# Shaping a nanobody against a glutaredoxin domain

The target is a glutaredoxin domain-containing protein from Bacillota. Its binding site combines helical residues, a strand and the adjoining loops.

Target sequence: MNKVEIYSSDTCGYCQEAKSFFRENNVEYIEHNISKDMEARKELMKKGYMSVPVIVINEEEIVGFNKEKIASALNL

The starting binder, a 125-residue nanobody: QVQLQESGGGLVQAGGSLRLSCTTSGFTSGITSVSWFRQAPGEEREFVGAINVRSGSTYYADSVKGRFTISRDNAKNTFYLQMNSLKTEDTAVYYCAAVARIPNSEDPGNIERYWGQGTQVTVSS

Folding the sequences together gives this model.
């Protein structure tokens, strides 16, 4: 079972596309909304990212909604 | 072909200053952010600071805040890390990284982080 996390914001279209992709494929995920969660925003910045989405699958960080990379990491 | 190249590393005494450069090439779709990281021997790579290219906003790790400054040249192809009041703890290989749209991608949401090869900074006491 994959560990899937997404860093997102309230105004992020690609974040919504990524979450829809996860739901359509029955992928459970943990959402870290940086608009609502200051600690998540700090964690994202410490990783060196200044934008969302950032998707973490089994310790692999994927910046942006790179559908091909995400599907590959999920073995879809 | 995209490329990042760090330069300006070297040996400097504690309390001194050094300016690193990160020269970018091949980023036709533009860079959205640039970050600096460092890695000391036997340690994990550590975030140093970042700049949002569009807004110019910067963010720094607490360990370097007030001592390090990120900037960009007028030609927009080189990013700098100005390091002042250097300490022996700042000794590391320094890397720049850029987040940018993947060249020739059909999907504008396809972005990736690209890494330079690193430059050694050694701070002697």
């Amino acid at each position: 079972m994959n560990k899937v996390e997404i860093y997102s914001s309230d105004t992020c279209g690609y974040c919504q596309e990524a979450k829809s992709f996860f739901r359509e494929n029955n992928v459970e995920y943990i959402e870290h909304n940086i608009s609502k969660d200051m600690e998540a925003r700090k964690e994202l910045m410490k990783k060196g990212y200044m934008s969302v989405p950032v998707i973490v699958i089994n310790e692999e960080e994927i910046v942006g909604f790179n559908k091909e990379k995400i599907a590959s990491a999920l073995n879809l | 072909q995209v490329q990042l190249q760090e330069s300006g590393g070297g040996l400097v005494q504690a309390g001194g200053s050094l300016r690193l450069s990160c020269t970018t090439s091949g980023f036709t779709s533009g860079i959205t952010s640039v970050s600096w990281f460092r890695q000391a021997p036997g340690e994990e790579r550590e975030f140093v600071g970042a700049i949002n290219v569009r807004s110019g906003s910067t963010y720094y790790a607490d360990s370097v805040k007030g001592r390090f400054t990120i900037s960009r040249d007028n030609a927009k192809n080189t990013f700098y890390l100005q390091m002042n009041s250097l300490k022996t703890e700042d000794t590391a290989v320094y890397y720049c990284a850029a987040v940018a749209r993947i060249p020739n991608s059909e999907d504008p949401g396809n972005i990736e982080r690209y890494w330079g090869q690193g430059t050694q900074v050694t701070v002697s006491s």

Numbering is sequential along each chain, without an antibody scheme. All structures and binding changes come from a model's predictions, and none is measured.

At the start, the binder's framework residues F37 and F47 cover target residues M45 to G48. Binder S33 in CDR1, with A50 and N52 in CDR2, surrounds target M50. In CDR3, E112 and R113 form salt bridges with target K69 and E61, respectively. Each step mutates the parent sequence, meaning the best binder design so far.

## Step 1: D107Y+N110Y

In CDR3, D107 grazes target Y14, and N110 grazes target F65, N66 and K67. The variant's complex with the target is predicted to be less tight than that of the parent sequence. No reliable pose emerges, so contacts cannot explain the loss. Both mutations are dropped.

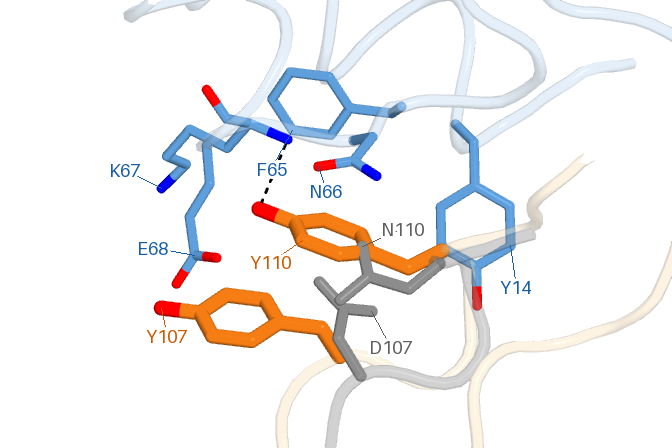
D107Y+N110Y, with old side chains in gray, new ones in orange, and target Y14 and F65 to E68 in blue. The close-ups each come from a single predicted structure, whose polar contacts are dashed; the discussion ignores those that don't recur across predictions.

## Step 2: G109I+R113A

The G109 backbone hydrogen-bonds to target Y14. R113, besides pairing with target E61, lies against target Y49 and hydrogen-bonds to it and to the K47 backbone. The G109I+R113A form is predicted to grip the target far less tightly and is discarded. Its pose is uncertain. Losing the arginine's network is a plausible cause, although replacing glycine may also contribute.

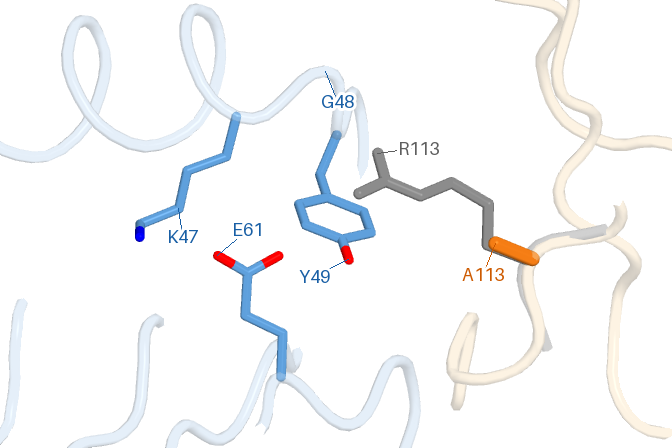
R113A, with the variant laid onto the earlier pose, beside target K47, G48, Y49 and E61.

## Step 3: E106R+N110Y+I111K

In CDR3, E106 has no steady contact, N110 skims the surface, and I111 rests on target V63 and G64. Relative to the parent sequence, these mutations make a better predicted binder, and all are kept.

R106 forms a salt bridge with target E68. Y110 meets target I62, N66 and K69, hydrogen-bonding to the last, while K111 stays on target V63 and adds a backbone hydrogen bond to it. Reversing a charge near an acidic residue probably helps, but the contributions cannot be separated.

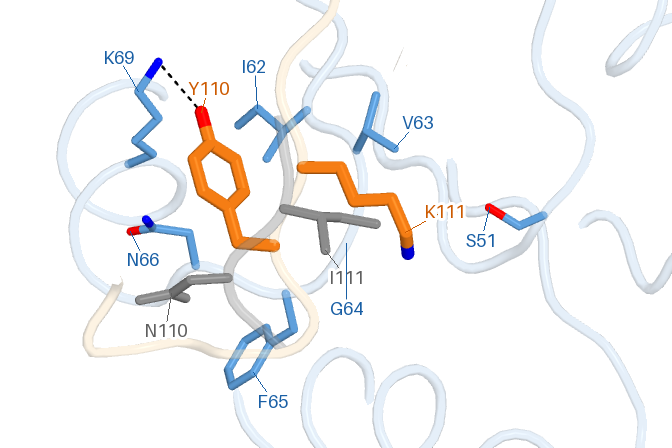
N110Y+I111K among target S51, I62 to N66, and K69.

## Step 4: D107Y+Y110G

D107 now lies against target N66, and Y110 against target I62, N66 and K69. Set against the parent sequence, the variant is a stronger binder in the model and replaces it.

Y107 rests on target K67 and E68, while G110 makes only light contact. Binder G109 gains a backbone hydrogen bond with target F65, and K111 a hydrogen bond to target S51. Glycine may let the loop settle more favorably, outweighing the lost tyrosine contacts.

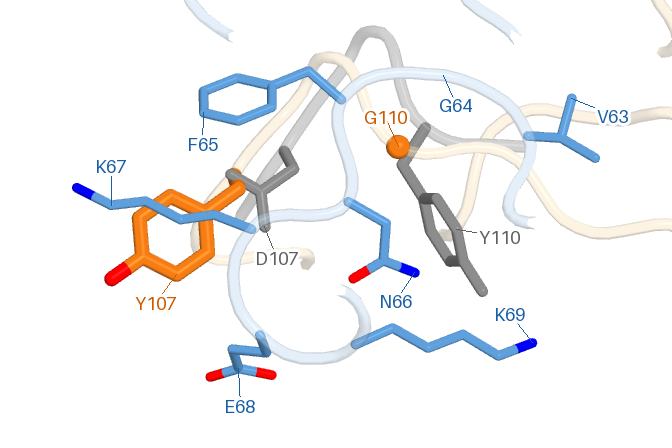
D107Y+Y110G along target V63 to K69.

## Step 5: V99L+I102Y

In CDR3, V99 sits against target Y49, and I102 brushes target N66. In predicted binding, the advantage goes to the parent sequence by a wide margin, so it stays.

L99 contacts target V63 instead, and Y102 hydrogen-bonds to target N66. Binder R113 loses its hydrogen bond to target Y49, K111 its bond to target S51, and F37 its contact with target G48. The larger side chains may shift the binder off these supports.

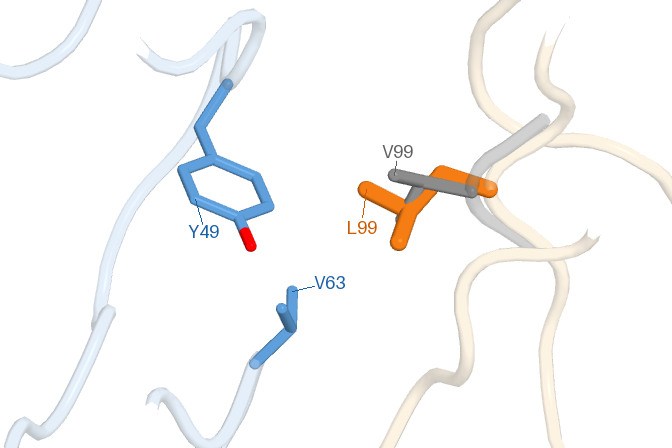
V99L with target Y49 and V63.

## Step 6: N52D+Y107D

N52 touches target M50, and Y107 lies on target K67 and E68. The variant is predicted to form a tighter complex than the parent sequence, and both mutations carry forward.

D52 still touches target M50. The restored D107 hydrogen-bonds to the backbone of target K67 and E68, at the start of a helix. Exposed backbone NH groups there suit a short acceptor, which may offset repulsion from target E68. The share due to D52 is unknown.

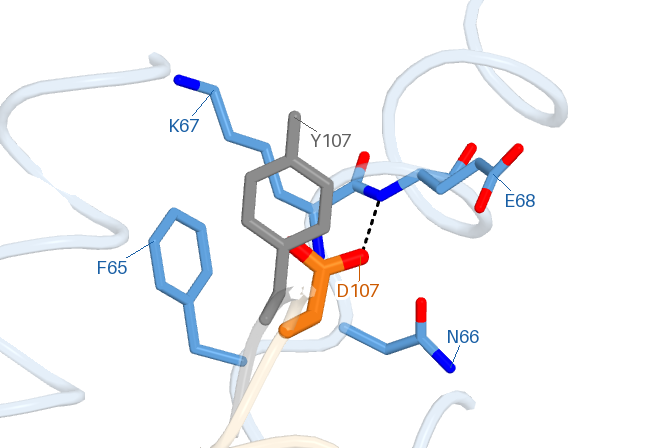
Y107D beside target F65, N66, K67 and E68.

## Step 7: Y59M+D107S

Y59 in CDR2 touches target M45, while D107 holds the target backbone close to the like charge of E68. The Y59M+D107S form is expected to grip more tightly and becomes the parent sequence.

Flexible M59 reaches both target M45 and M50. S107 keeps the backbone bonds and adds a hydrogen bond to target N66, and binder N104 gains one to target E68. Broader nonpolar packing and relief of charge repulsion are both likely benefits.

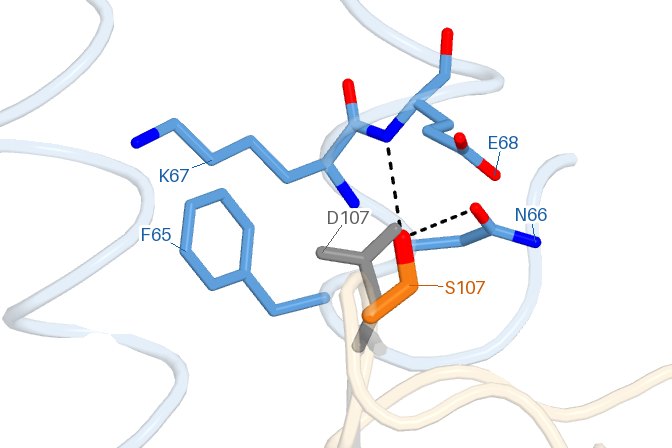
D107S beside target F65, N66, K67 and E68.

## Step 8: T58A+G109L

T58 in CDR2 only grazes target M50, and G109 pairs its backbone with that of target F65. Relative to the parent sequence, T58A+G109L makes a poorer predicted binder and is set aside.

A58 has no steady contact. L109 leans on target Y14 and F65 but lacks the backbone bond, and binder N104 and R106 lose polar links to target E68. Accommodating leucine probably displaces the loop.

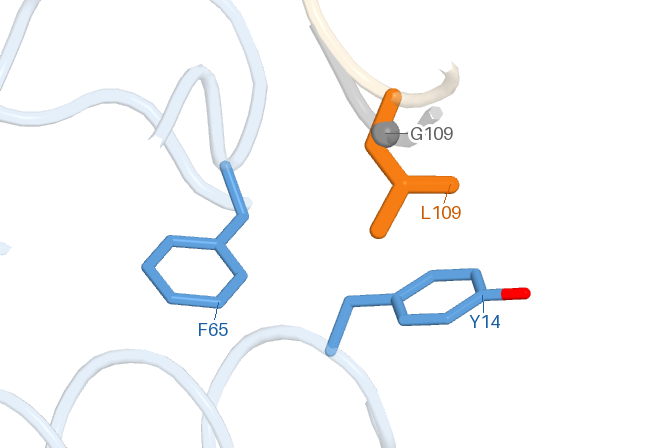
G109L with target Y14 and F65.

## Step 9: S35F+R106K

S35 in CDR1 lightly touches target G48, and R106 lies along target E68 in a salt bridge. Set against the parent sequence, the variant is computed to be a much weaker binder and is rejected.

F35 presses on target G48, Y49 and M50, while binder F37 loses target K47 and V99 loses target Y49. K106 scarcely reaches target E68. The ring may crowd its neighbors, and the shorter lysine appears unable to stand in for arginine.

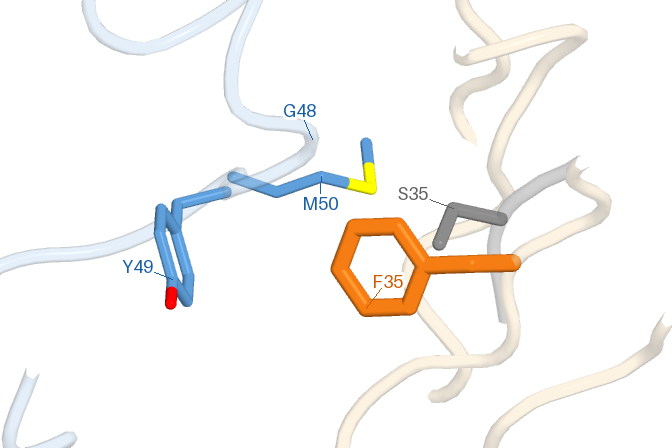
S35F against target G48, Y49 and M50.

## Step 10: T58Q+G110R

T58 brushes target M50, and G110 brushes target V63, F65 and N66. The predicted binding advantage lies with the parent sequence, which is retained.

Q58 remains peripheral, and R110 rests on target N66. These contacts do not explain the decline, though glycine's backbone freedom may matter.

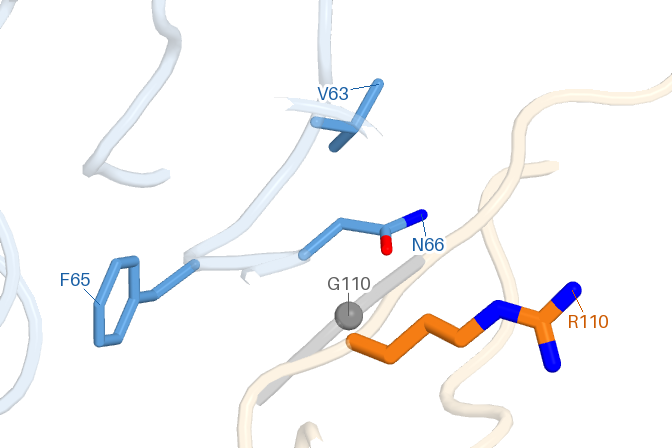
G110R near target V63, F65 and N66.

## Step 11: M59Y+G110N

Both mutations restore starting residues. M59 spans target M45 and M50, while G110 makes little contact. The modelled complex is far less tight than that of the parent sequence, so neither is kept.

Y59 packs only against target M45. N110 hydrogen-bonds to the target N66 backbone, but binder S107 loses its bond to target K67, and N104 its bond to target E68. The new bond seems a poor trade for these losses.

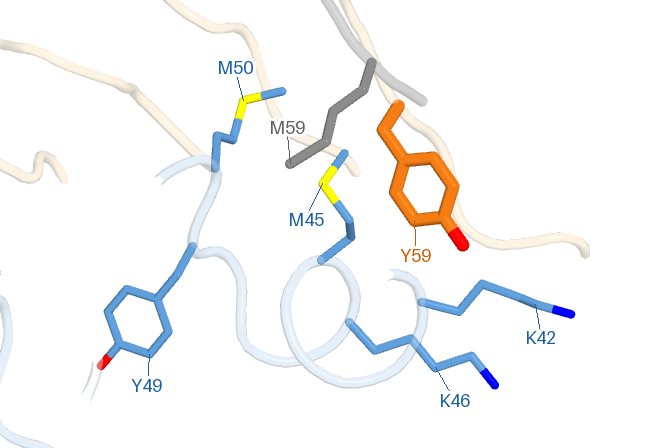
M59Y with target K42, M45, K46, Y49 and M50.

## Step 12: S35G+R106A

S35 grazes target G48, and R106 pairs with target E68. The S35G+R106A form is predicted to hold the target much less tightly and is dropped.

G35 has no steady contact, and A106 cannot make a salt bridge. Hydrogen bonds from binder N104 and S107 to target E68 and K67 also disappear. Together with step 9, this suggests that arginine steadies the loop, although position 35 changes both times.

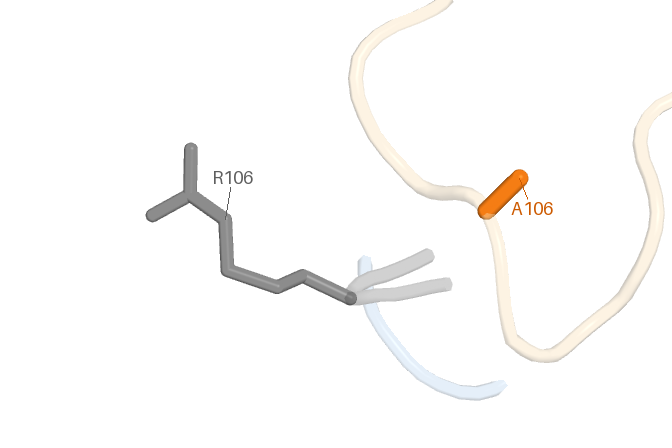
R106A, with the old binder laid onto the new pose and no target residue near enough to draw.

## Step 13: M59V+G109I

M59 contacts target M45 and M50, and G109 bonds to the target F65 backbone. Relative to the parent sequence, the pair makes a far poorer binder in the prediction and is discarded.

V59 no longer reaches target M50. I109 keeps the backbone bond and touches target Y14, yet binder N104 and R106 lose their polar links to target E68. As in step 8, bulk at 109 appears to disturb the neighboring loop.

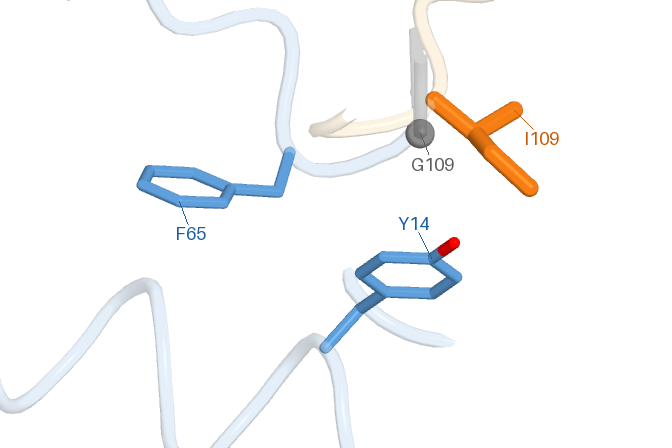
G109I with target Y14 and F65.

## Step 14: G110D+K111R

G110 sits lightly on the target, while K111 hydrogen-bonds to target S51 and the V63 backbone. Set against the parent sequence, this variant is expected to be a much weaker binder and is not adopted.

D110 touches target N66. R111 remains on target V63 without either hydrogen bond, and binder N104 and S107 also lose bonds. Preserving positive charge at 111 seems insufficient when the surrounding geometry changes.

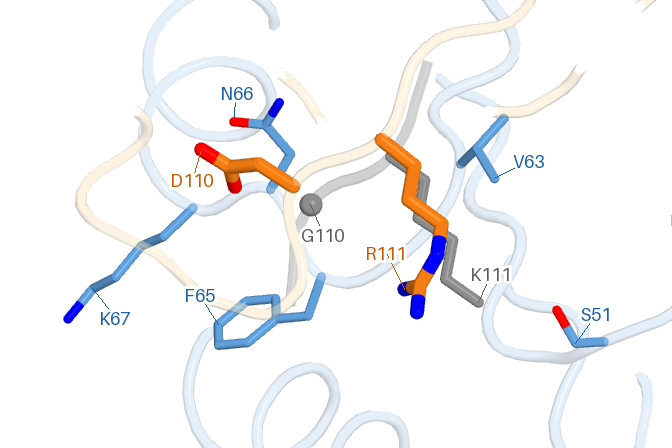
G110D+K111R among target S51, V63, F65, N66 and K67.

## Step 15: M59Y+P108R+K111Y

M59 covers target M45 and M50, P108 in CDR3 grazes target Y14, and K111 bonds to target S51 and V63. Predicted binding strongly favors the parent sequence, which stands.

R108 gains a salt bridge with target E17, and Y111 keeps the backbone bond to target V63. However, Y111 loses target S51, Y59 loses target M50, and binder N104 and S107 lose bonds to target E68. The added ion pair apparently cannot compensate.

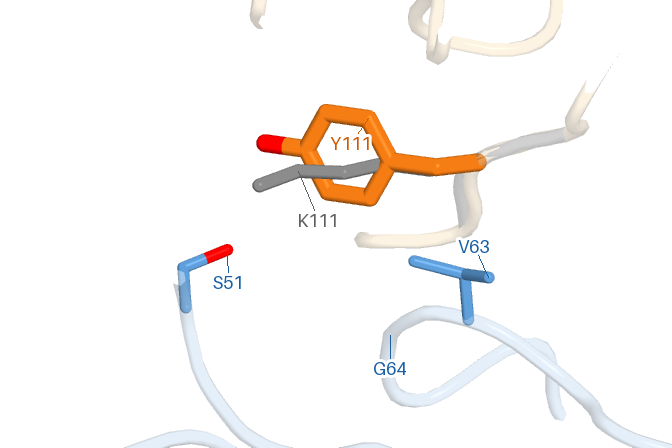
K111Y beside target S51, V63 and G64.

## Step 16: S107N+R113N

S107 hydrogen-bonds to target N66, K67 and E68, and R113 engages target K47, Y49 and E61. The variant's complex is predicted to be far looser than that of the parent sequence, and it is rejected.

N107 keeps the backbone bonds and adds a bond to target E68, as binder N104 loses its own. N113 retains only a hydrogen bond to target Y49. Losing the arginine's reach and charge is the likelier cause, consistent with step 2.

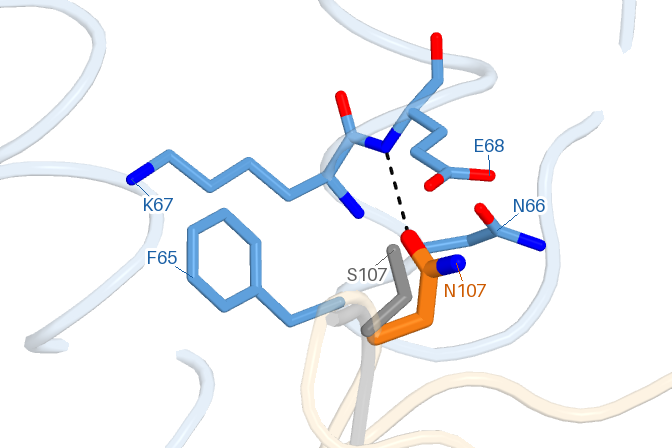
S107N beside target F65, N66, K67 and E68.

## What this target wants from a binder

The best design comes from step 7 and is predicted to bind far better than the start, with a confidently modelled interface. It carries N52D+Y59M+E106R+D107S+N110G+I111K.

Final sequence: QVQLQESGGGLVQAGGSLRLSCTTSGFTSGITSVSWFRQAPGEEREFVGAIDVRSGSTMYADSVKGRFTISRDNAKNTFYLQMNSLKTEDTAVYYCAAVARIPNSRSPGGKERYWGQGTQVTVSS

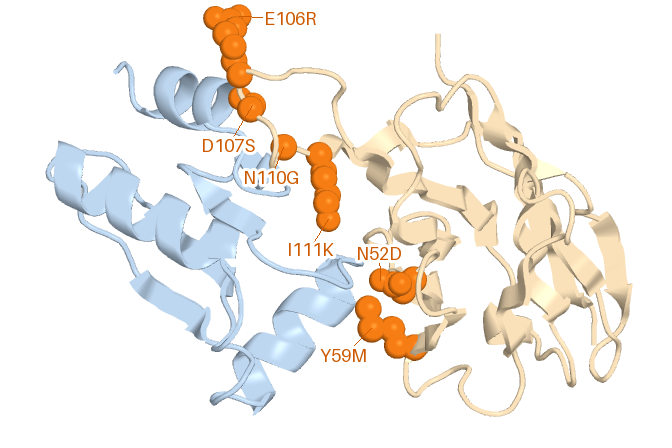
The final complex, with the target in pale blue, the binder in pale orange, and side chains that differ from the start as orange spheres.

Because the mutations come in groups, individual preferences remain inferences. Over target M45 to M50, the predictions favor close, mostly nonpolar packing: aromatic binder F37 and F47, flexible M59 and compact V99, with small S33, A50 and D52 around target M50.

Along target E61 to K69, they favor complementary charges and backbone hydrogen bonds. Binder R113 and R106 supply long, positive side chains for target E61 and E68, while E112 pairs with target K69. Small, neutral S107 meets the start of the target helix, supported by N104, and binder K111 links target S51 and V63. Glycines at binder positions 109 and 110 appear to let these contacts form together.

The predictions disfavor added bulk at binder positions 35, 99 and 109, replacing G110 in the finished loop, and shortening either arginine. A new contact is seldom favored when it costs the existing hydrogen bonds of CDR3.